The starting design is a helical minibinder of 84 residues, directed at an HPr domain-containing protein from Leptotrichiaceae.

Target sequence: MKSIKLKIKNEQGLHARPSTKFVNFTENFNGDISVIANGERVDGKNIMGLMLLSLGLGDEFVVEANSITGNEKDEIDILSKLKNLVEVLKFNE

Starting binder: MSKREIKRELRRFLKEEFEDAQEILVERGNINDREESLRILTEYLRNPVRGYEEYVSEEDLKRWVREFYDEFYEKNPELYERNQ

Predicted complex (target, then binder):
């Protein structure tokens, strides 16, 4: 299992469209993705759960990737893609 | 801007957010029940109006979400038909 801390960089935060973009990366990951924020753990493949975290600009959250085969390269790869989406591309907003 | 204008702009913003979220809930979330959608989206839309309670009461929000749902449902029958 690997984890990373990310910070919201887009003005409107993790609302409906960003949550869809996030799940587009996570839905086919062979394993579990969890998002931890505000003392809550949410399935990182669940668009509704992500939307309801209500993360806004500047909020921090943790992503955990746990490959079903224990492949650390796959875990690092998905977390790297999510970091780019969230912090570099800012959900393309 | 007057209070009335601010409230109108907030309603317009919330309607746009509602439409995006409802479409996603139906197509990706497999949630097409009216009462379930109203519950989820009222909670979802409460966050962006935090701090604007002078302009948007809890009663306004709940009423608007019902209005948004009924309008969206009526305008998008194909969305709901294909996601039964």
């Amino acid at each position: 299992m690997k984890s990373i801390k990310l910070k919201i960089k887009n003005e409107q935060g993790l609302h409906a469209r960003p949550s869809t973009k996030f799940v587009n990366f996570t839905e086919n990951f062979n394993g579990d993705i969890s998002v931890i924020a505000n003392g809550e753990r949410v399935d990182g493949k669940n668009i509704m759960g992500l939307m309801l975290l209500s993360l806004g600009l500047g909020d921090e959250f943790v992503v955990e990737a746990n490959s079903i085969t224990g492949n650390e390269k796959d875990e690092i790869d998905i977390l790297s893609k999510l970091k780019n989406l969230v912090e570099v591309l800012k959900f393309n907003e | 801007m007057s209070k009335r204008e601010i409230k109108r702009e907030l309603r317009r913003f919330l309607k746009e957010e509602f439409e995006d979220a409802q479409e996603i809930l139906v197509e990706r979330g497999n949630i097409n029940d009216r009462e379930e959608s109203l519950r989820i989206l009222t909670e979802y839309l409460r966050n962006p109006v935090r701090g604007y309670e002078e302009y948007v009461s809890e009663e306004d929000l709940k009423r608007w979400v019902r209005e948004f749902y009924d309008e969206f449902y009526e305008k998008n029958p194909e969305l709901y038909e294909r996601n039964q």

The binder lays its first two helices against the target. From helix 1, E17 hydrogen-bonds to target H15, while I24 and L25 cover target A16, I47 and M48, and R28 reaches target N24 and E27. From helix 2, I40, E43, Y44 and N47 meet target M48, L52, M51 and S54, respectively. All structures here are models, and the binding effects estimated from them have not been tested by experiment.

## Variant 1

Binder A21 grazes target A16 and M51. Binder R28 hydrogen-bonds to target N24, forms a salt bridge with E27 and rests on I47. What does A21→S + R28→E do?

Prediction: A large predicted loss, with no reliable bound arrangement. Glutamate may be repelled by target E27, though the polar serine could also contribute.

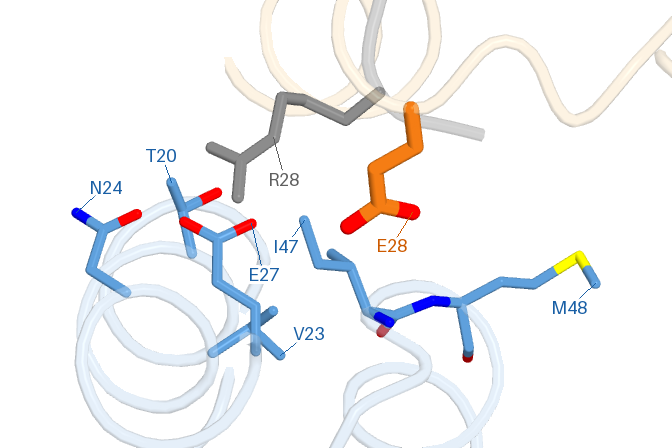
R28→E overlaid on the earlier pose, with the old side chain gray, the new one orange and target residues, including N24, E27 and I47, blue. Here and below, any dashes link polar atoms that lie close in one sampled model; the text goes by what most predictions agree on, which may be fewer bonds.

## Variant 2

Binder E43 lies against target L52, while binder R28 spans target N24, E27 and I47. How does the hydrophobic pair R28→I + E43→L fare?

Prediction: The predicted loss is large, and the binder has no convincing placement. Isoleucine lacks arginine's reach and charge, a possible cause that cannot be separated from the second mutation.

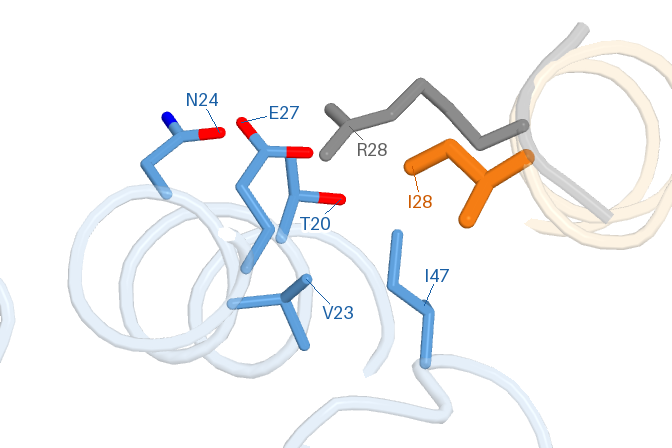
R28→I overlaid on the earlier pose, beside target N24, E27 and I47.

## Variant 3

Binder Y44 sits against target H15 and M51 and hydrogen-bonds to the backbone of A16; its neighbor E43 touches target L52. What follows from E43→M + Y44→M?

Prediction: No dependable complex emerges, and the predicted loss is large. Flexible methionine may be a poor substitute for the flat ring at position 44.

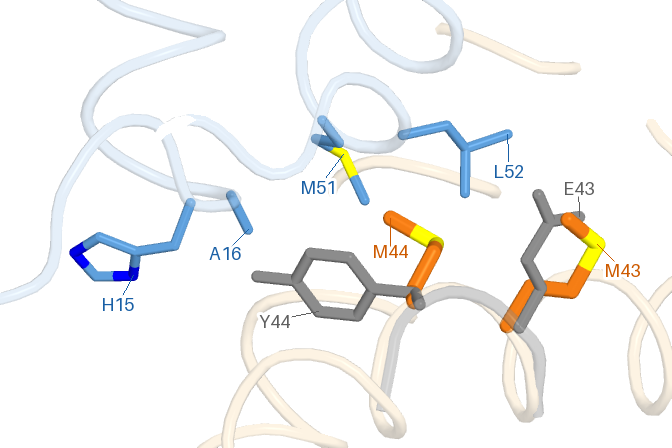
E43→M + Y44→M overlaid on the earlier pose, with target H15, A16, M51 and L52.

## Variant 4

Binder I24 contacts target A16 and shares target I47 with binder R28. What is the effect of I24→L + R28→V?

Prediction: This pair brings a large predicted loss and leaves the binding mode uncertain. Valine is probably too short to replace arginine, and leucine's different branching may disturb the fit.

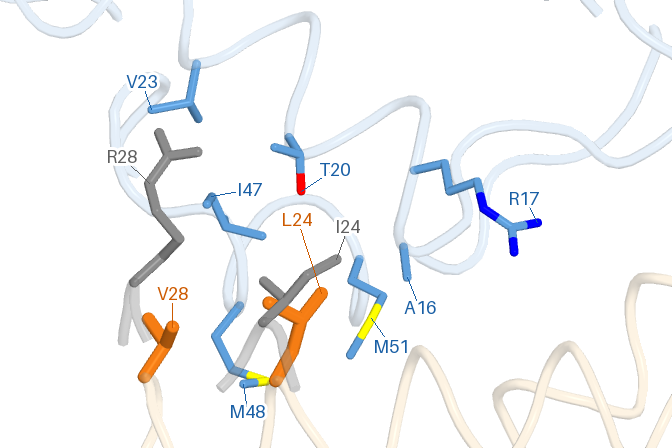
I24→L + R28→V with target residues including A16, I47 and M48.

## Variant 5

R28→L + Y44→F removes the binder groups that hydrogen-bond to target N24 and A16 while keeping a ring at position 44. How does the design respond?

Prediction: With a large predicted loss and no trustworthy pose. Every replacement of binder R28 has fared badly, which suggests arginine matters, although it is never changed alone.

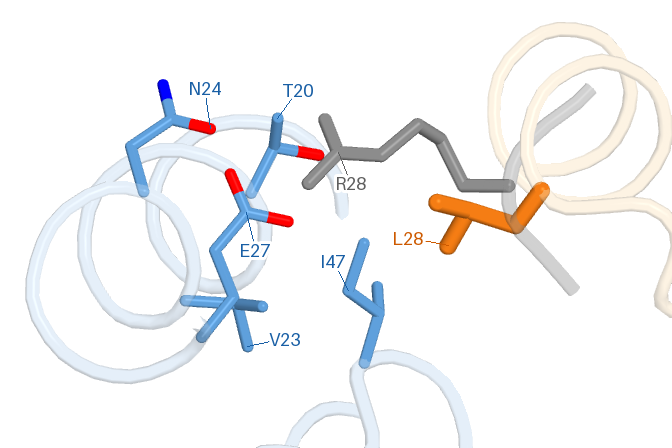
R28→L overlaid on the earlier pose, near target N24, E27 and I47.

## Variant 6

Binder G51, in a loop, and K75, in helix 3, make no lasting target contact. What does G51→E + K75→E change?

Prediction: Predicted binding is essentially unchanged, so the starting design remains the current lead. Neither glutamate engages the target. Binder L25 picks up target M51, while binder I31 leaves target M48.

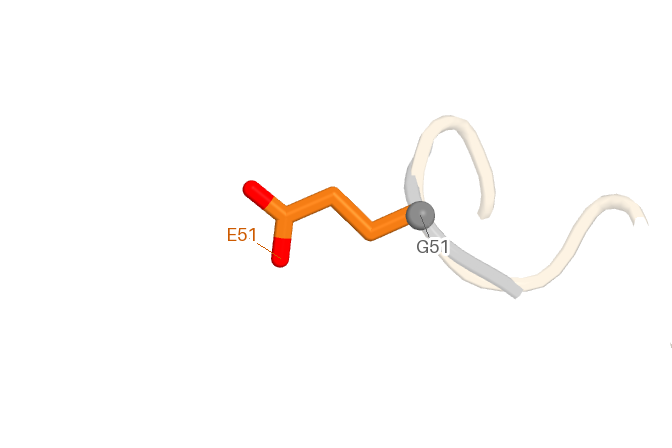
G51→E, with no target residue near enough to draw.

## Variant 7

Binder P48, in helix 2, has no consistent partner on the target. What happens with P48→M?

Prediction: A predicted gain makes this the current lead. The new methionine leans on target H15, and binder F13, A21 and I24 gain packing against target Q12, M51 and M48, respectively. A longer side chain, or relief of proline's backbone constraint, may explain the result. Binder I40 leaves target M48, and binder R28 loses its links to target N24 and E27, so those links appear dispensable here.

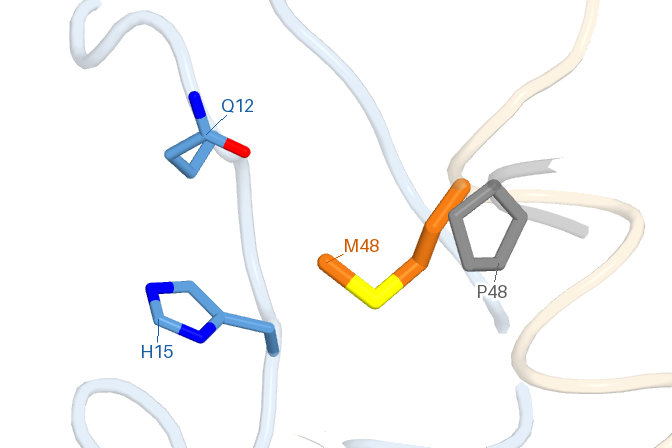
P48→M beside target Q12 and H15.

## Variant 8

Binder G51 still makes no regular contact with the target. How does G51→D compare with the current lead?

Prediction: It gives a predicted loss. Aspartate finds no partner, and the packing just gained by binder F13, A21 and I24 disappears, although R28 regains its salt bridge. An indirect effect on the loop is possible, but the contacts do not explain why glutamate was tolerated in the earlier background.

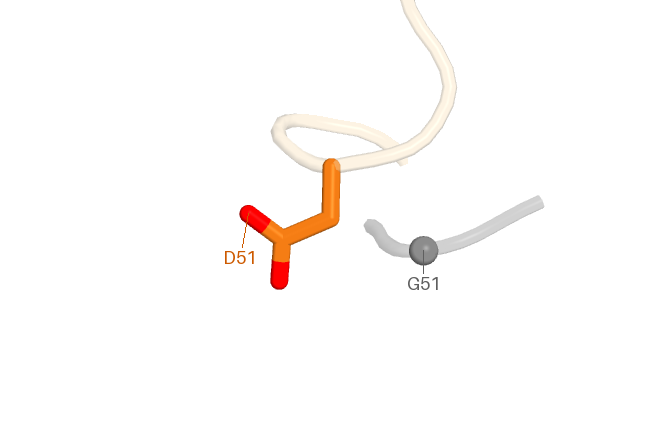
G51→D, with no target residue within drawing range.

## Variant 9

Binder M48 rests on target H15. What does an aromatic side chain, M48→F, do there?

Prediction: The result is a predicted loss, and methionine stays. Phenylalanine only brushes target H15, and contacts along helix 1 rearrange, with binder I24 trading target M48 and M51 for R17. A flexible chain may fit this spot better than a rigid ring.

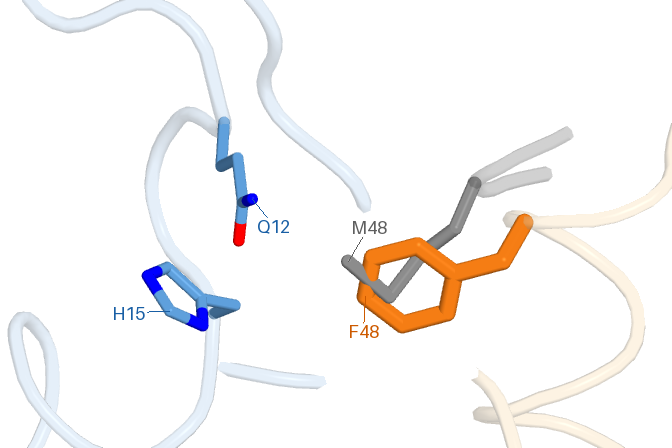
M48→F beside target Q12 and H15.

## Variant 10

Binder F13, in helix 1, lies against target Q12, while binder loop residue N30 has no stable contact. What comes of F13→Y + N30→L?

Prediction: A predicted gain, and both mutations join P48→M in the current lead. Tyrosine only skims target Q12, but leucine settles on target I47. Helix 1 contacts shift again, and binder R28 recovers its hydrogen bond to target N24. The added hydrophobic contact is a plausible cause, though neither mutation is tested separately.

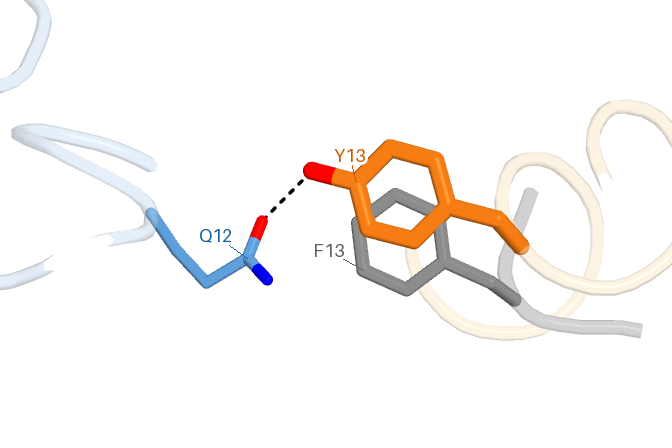
F13→Y next to target Q12.

## Variant 11

Binder E17 hydrogen-bonds to target H15, and binder Y44 touches target H15, A16 and M51. Where does E17→H + Y44→L leave the design?

Prediction: At a large predicted loss. Histidine touches target H15 but hydrogen-bonds to Q12 instead. Leucine meets target M51 and L52, giving up H15 and A16, and binder R28 loses its salt bridge. A poorer fit around target H15 may be responsible.

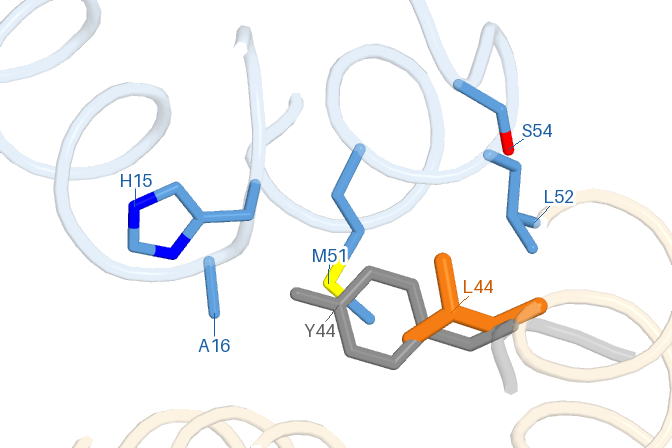
Y44→L among target H15, A16, M51, L52 and S54.

## Variant 12

Binder S57 occupies a loop with no persistent target contact. Does S57→T matter?

Prediction: There is no appreciable predicted change, and the current lead keeps serine. Threonine also stays out of the interface, so its extra methyl group probably has little to act on.

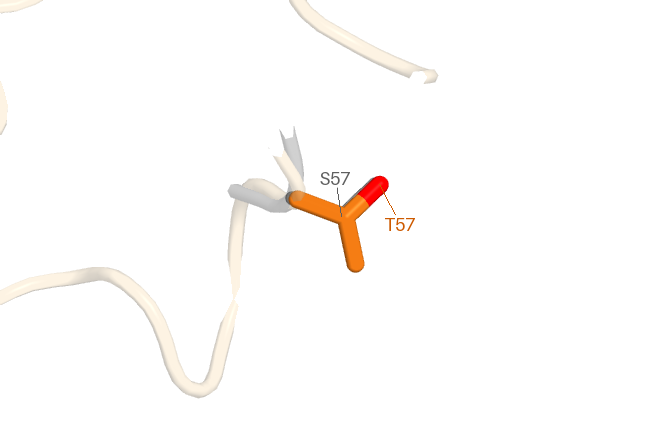
S57→T, with no target residue close enough to show.

## Variant 13

Binder E17 and E43 contact target H15 and L52, respectively. What results when E17→T + E43→M replaces both acids?

Prediction: A large loss is predicted. Methionine still touches target L52, but threonine makes no lasting contact, and the salt bridge from binder R28 to target E27 goes. Threonine is probably too short to reach H15, though the methionine may share the blame.

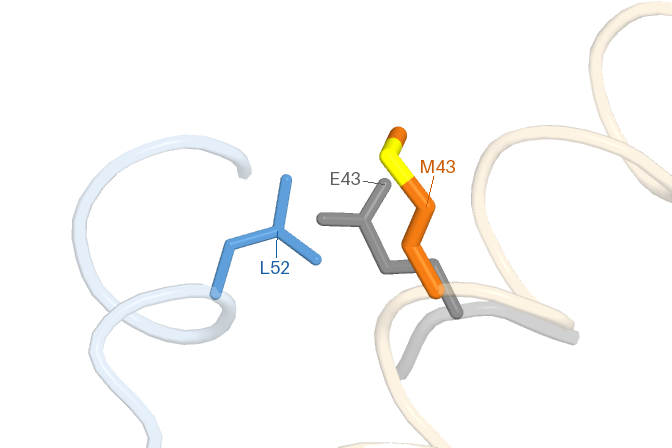
E43→M against target L52.

## Variant 14

In the current lead, binder D20 on helix 1 lies against target R17 and forms a salt bridge with it. Binder Y44 retains target H15, A16 and M51. How does D20→V + Y44→N perform?

Prediction: It suffers a large predicted loss, with no credible docked position. Valine cannot pair with arginine's charge, and asparagine offers less packing surface than a ring; either could account for this.

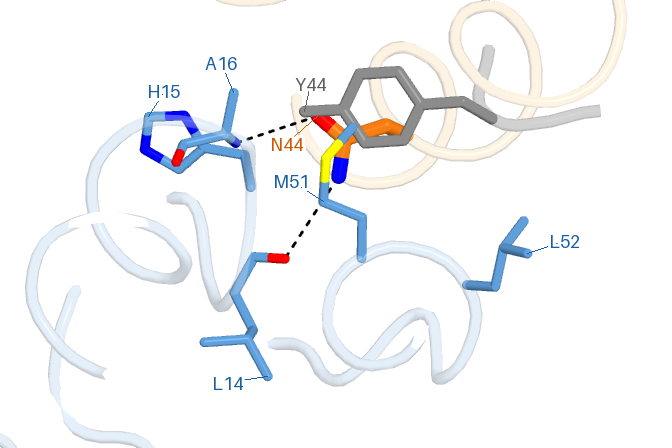
Y44→N with target L14, H15, A16, M51 and L52.

## Variant 15

Binder Y44 packs against target H15 and M51 and bonds to the A16 backbone, whereas binder E58, in helix 3, has no regular partner. What does Y44→H + E58→D bring?

Prediction: A predicted gain, carrying both mutations into the current lead. Histidine keeps the packing on target H15 and M51, and binder E17 takes over hydrogen bonding to the A16 backbone. Binder L25 loses target M51, and binder N47 loses a hydrogen bond to the target L52 backbone. The smaller ring may make room for E17, although a contribution from D58 cannot be excluded.

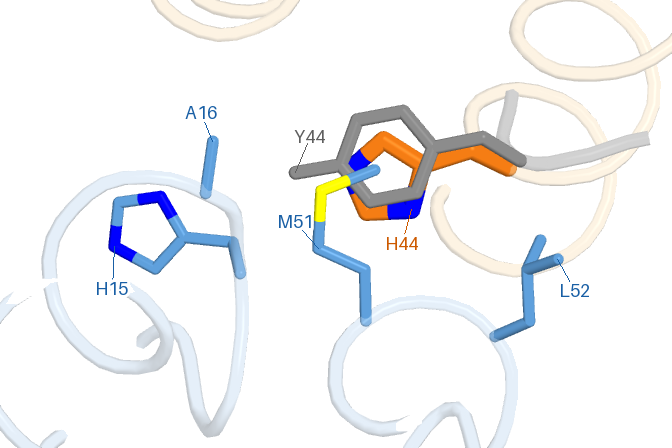
Y44→H with target H15, A16, M51 and L52.

## Variant 16

Binder Y13 now rests on target Q12, and binder N47 both touches and hydrogen-bonds to target S54. What is the outcome of Y13→F + N47→Q?

Prediction: Predicted binding holds about level, and the current lead stands. Both new residues keep the packing, the hydrogen bond to S54 disappears, and binder I31 meets target M48. Neither that bond nor the tyrosine hydroxyl seems critical, unless the changes offset each other.

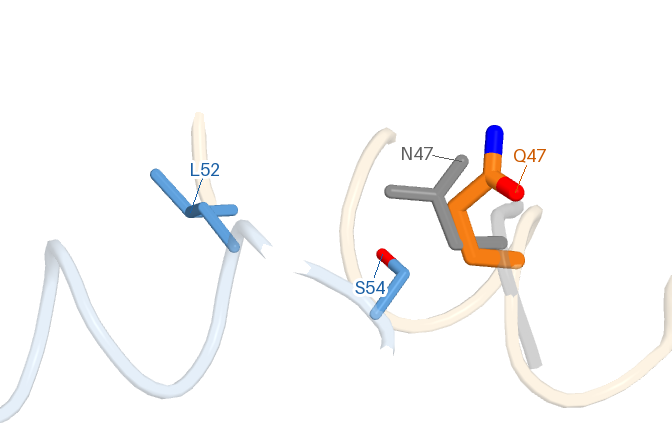
N47→Q near target L52 and S54.

## The final design

The best design is variant 15, which carries F13→Y + N30→L + Y44→H + P48→M + E58→D. It shows a large predicted gain over the start and a confidently modeled interface.

Final binder: MSKREIKRELRRYLKEEFEDAQEILVERGLINDREESLRILTEHLRNMVRGYEEYVSDEDLKRWVREFYDEFYEKNPELYERNQ

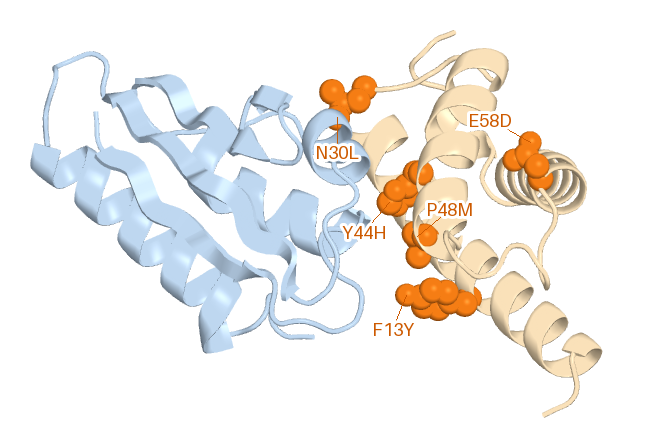
The final complex, with the target pale blue, the binder pale orange and side chains that differ from the start as orange spheres.

## What this target wants

The predictions favor hydrophobic cover over target I47 and M48, supplied by binder I24, L25, L30 and I40. Around target H15, they favor a hydrogen-bonding glutamate at binder position 17 and a ring at 44 that also reaches target M51, with histidine in the best design. At binder position 48, methionine outperforms proline and phenylalanine in single mutations, although it is not among the final design's main contacts.

Complementary charges complete the modeled interface: binder D20 pairs with target R17, and binder R28 with target E27. Binder positions 13 and 47 tolerate conservative changes together.

The predictions argue against replacing binder E17, D20, R28 or E43, or removing the ring at 44, with the caution that all this evidence comes from paired mutations. Variants that alter only residues away from the target bring no predicted gain, and aspartate at binder position 51 is best avoided.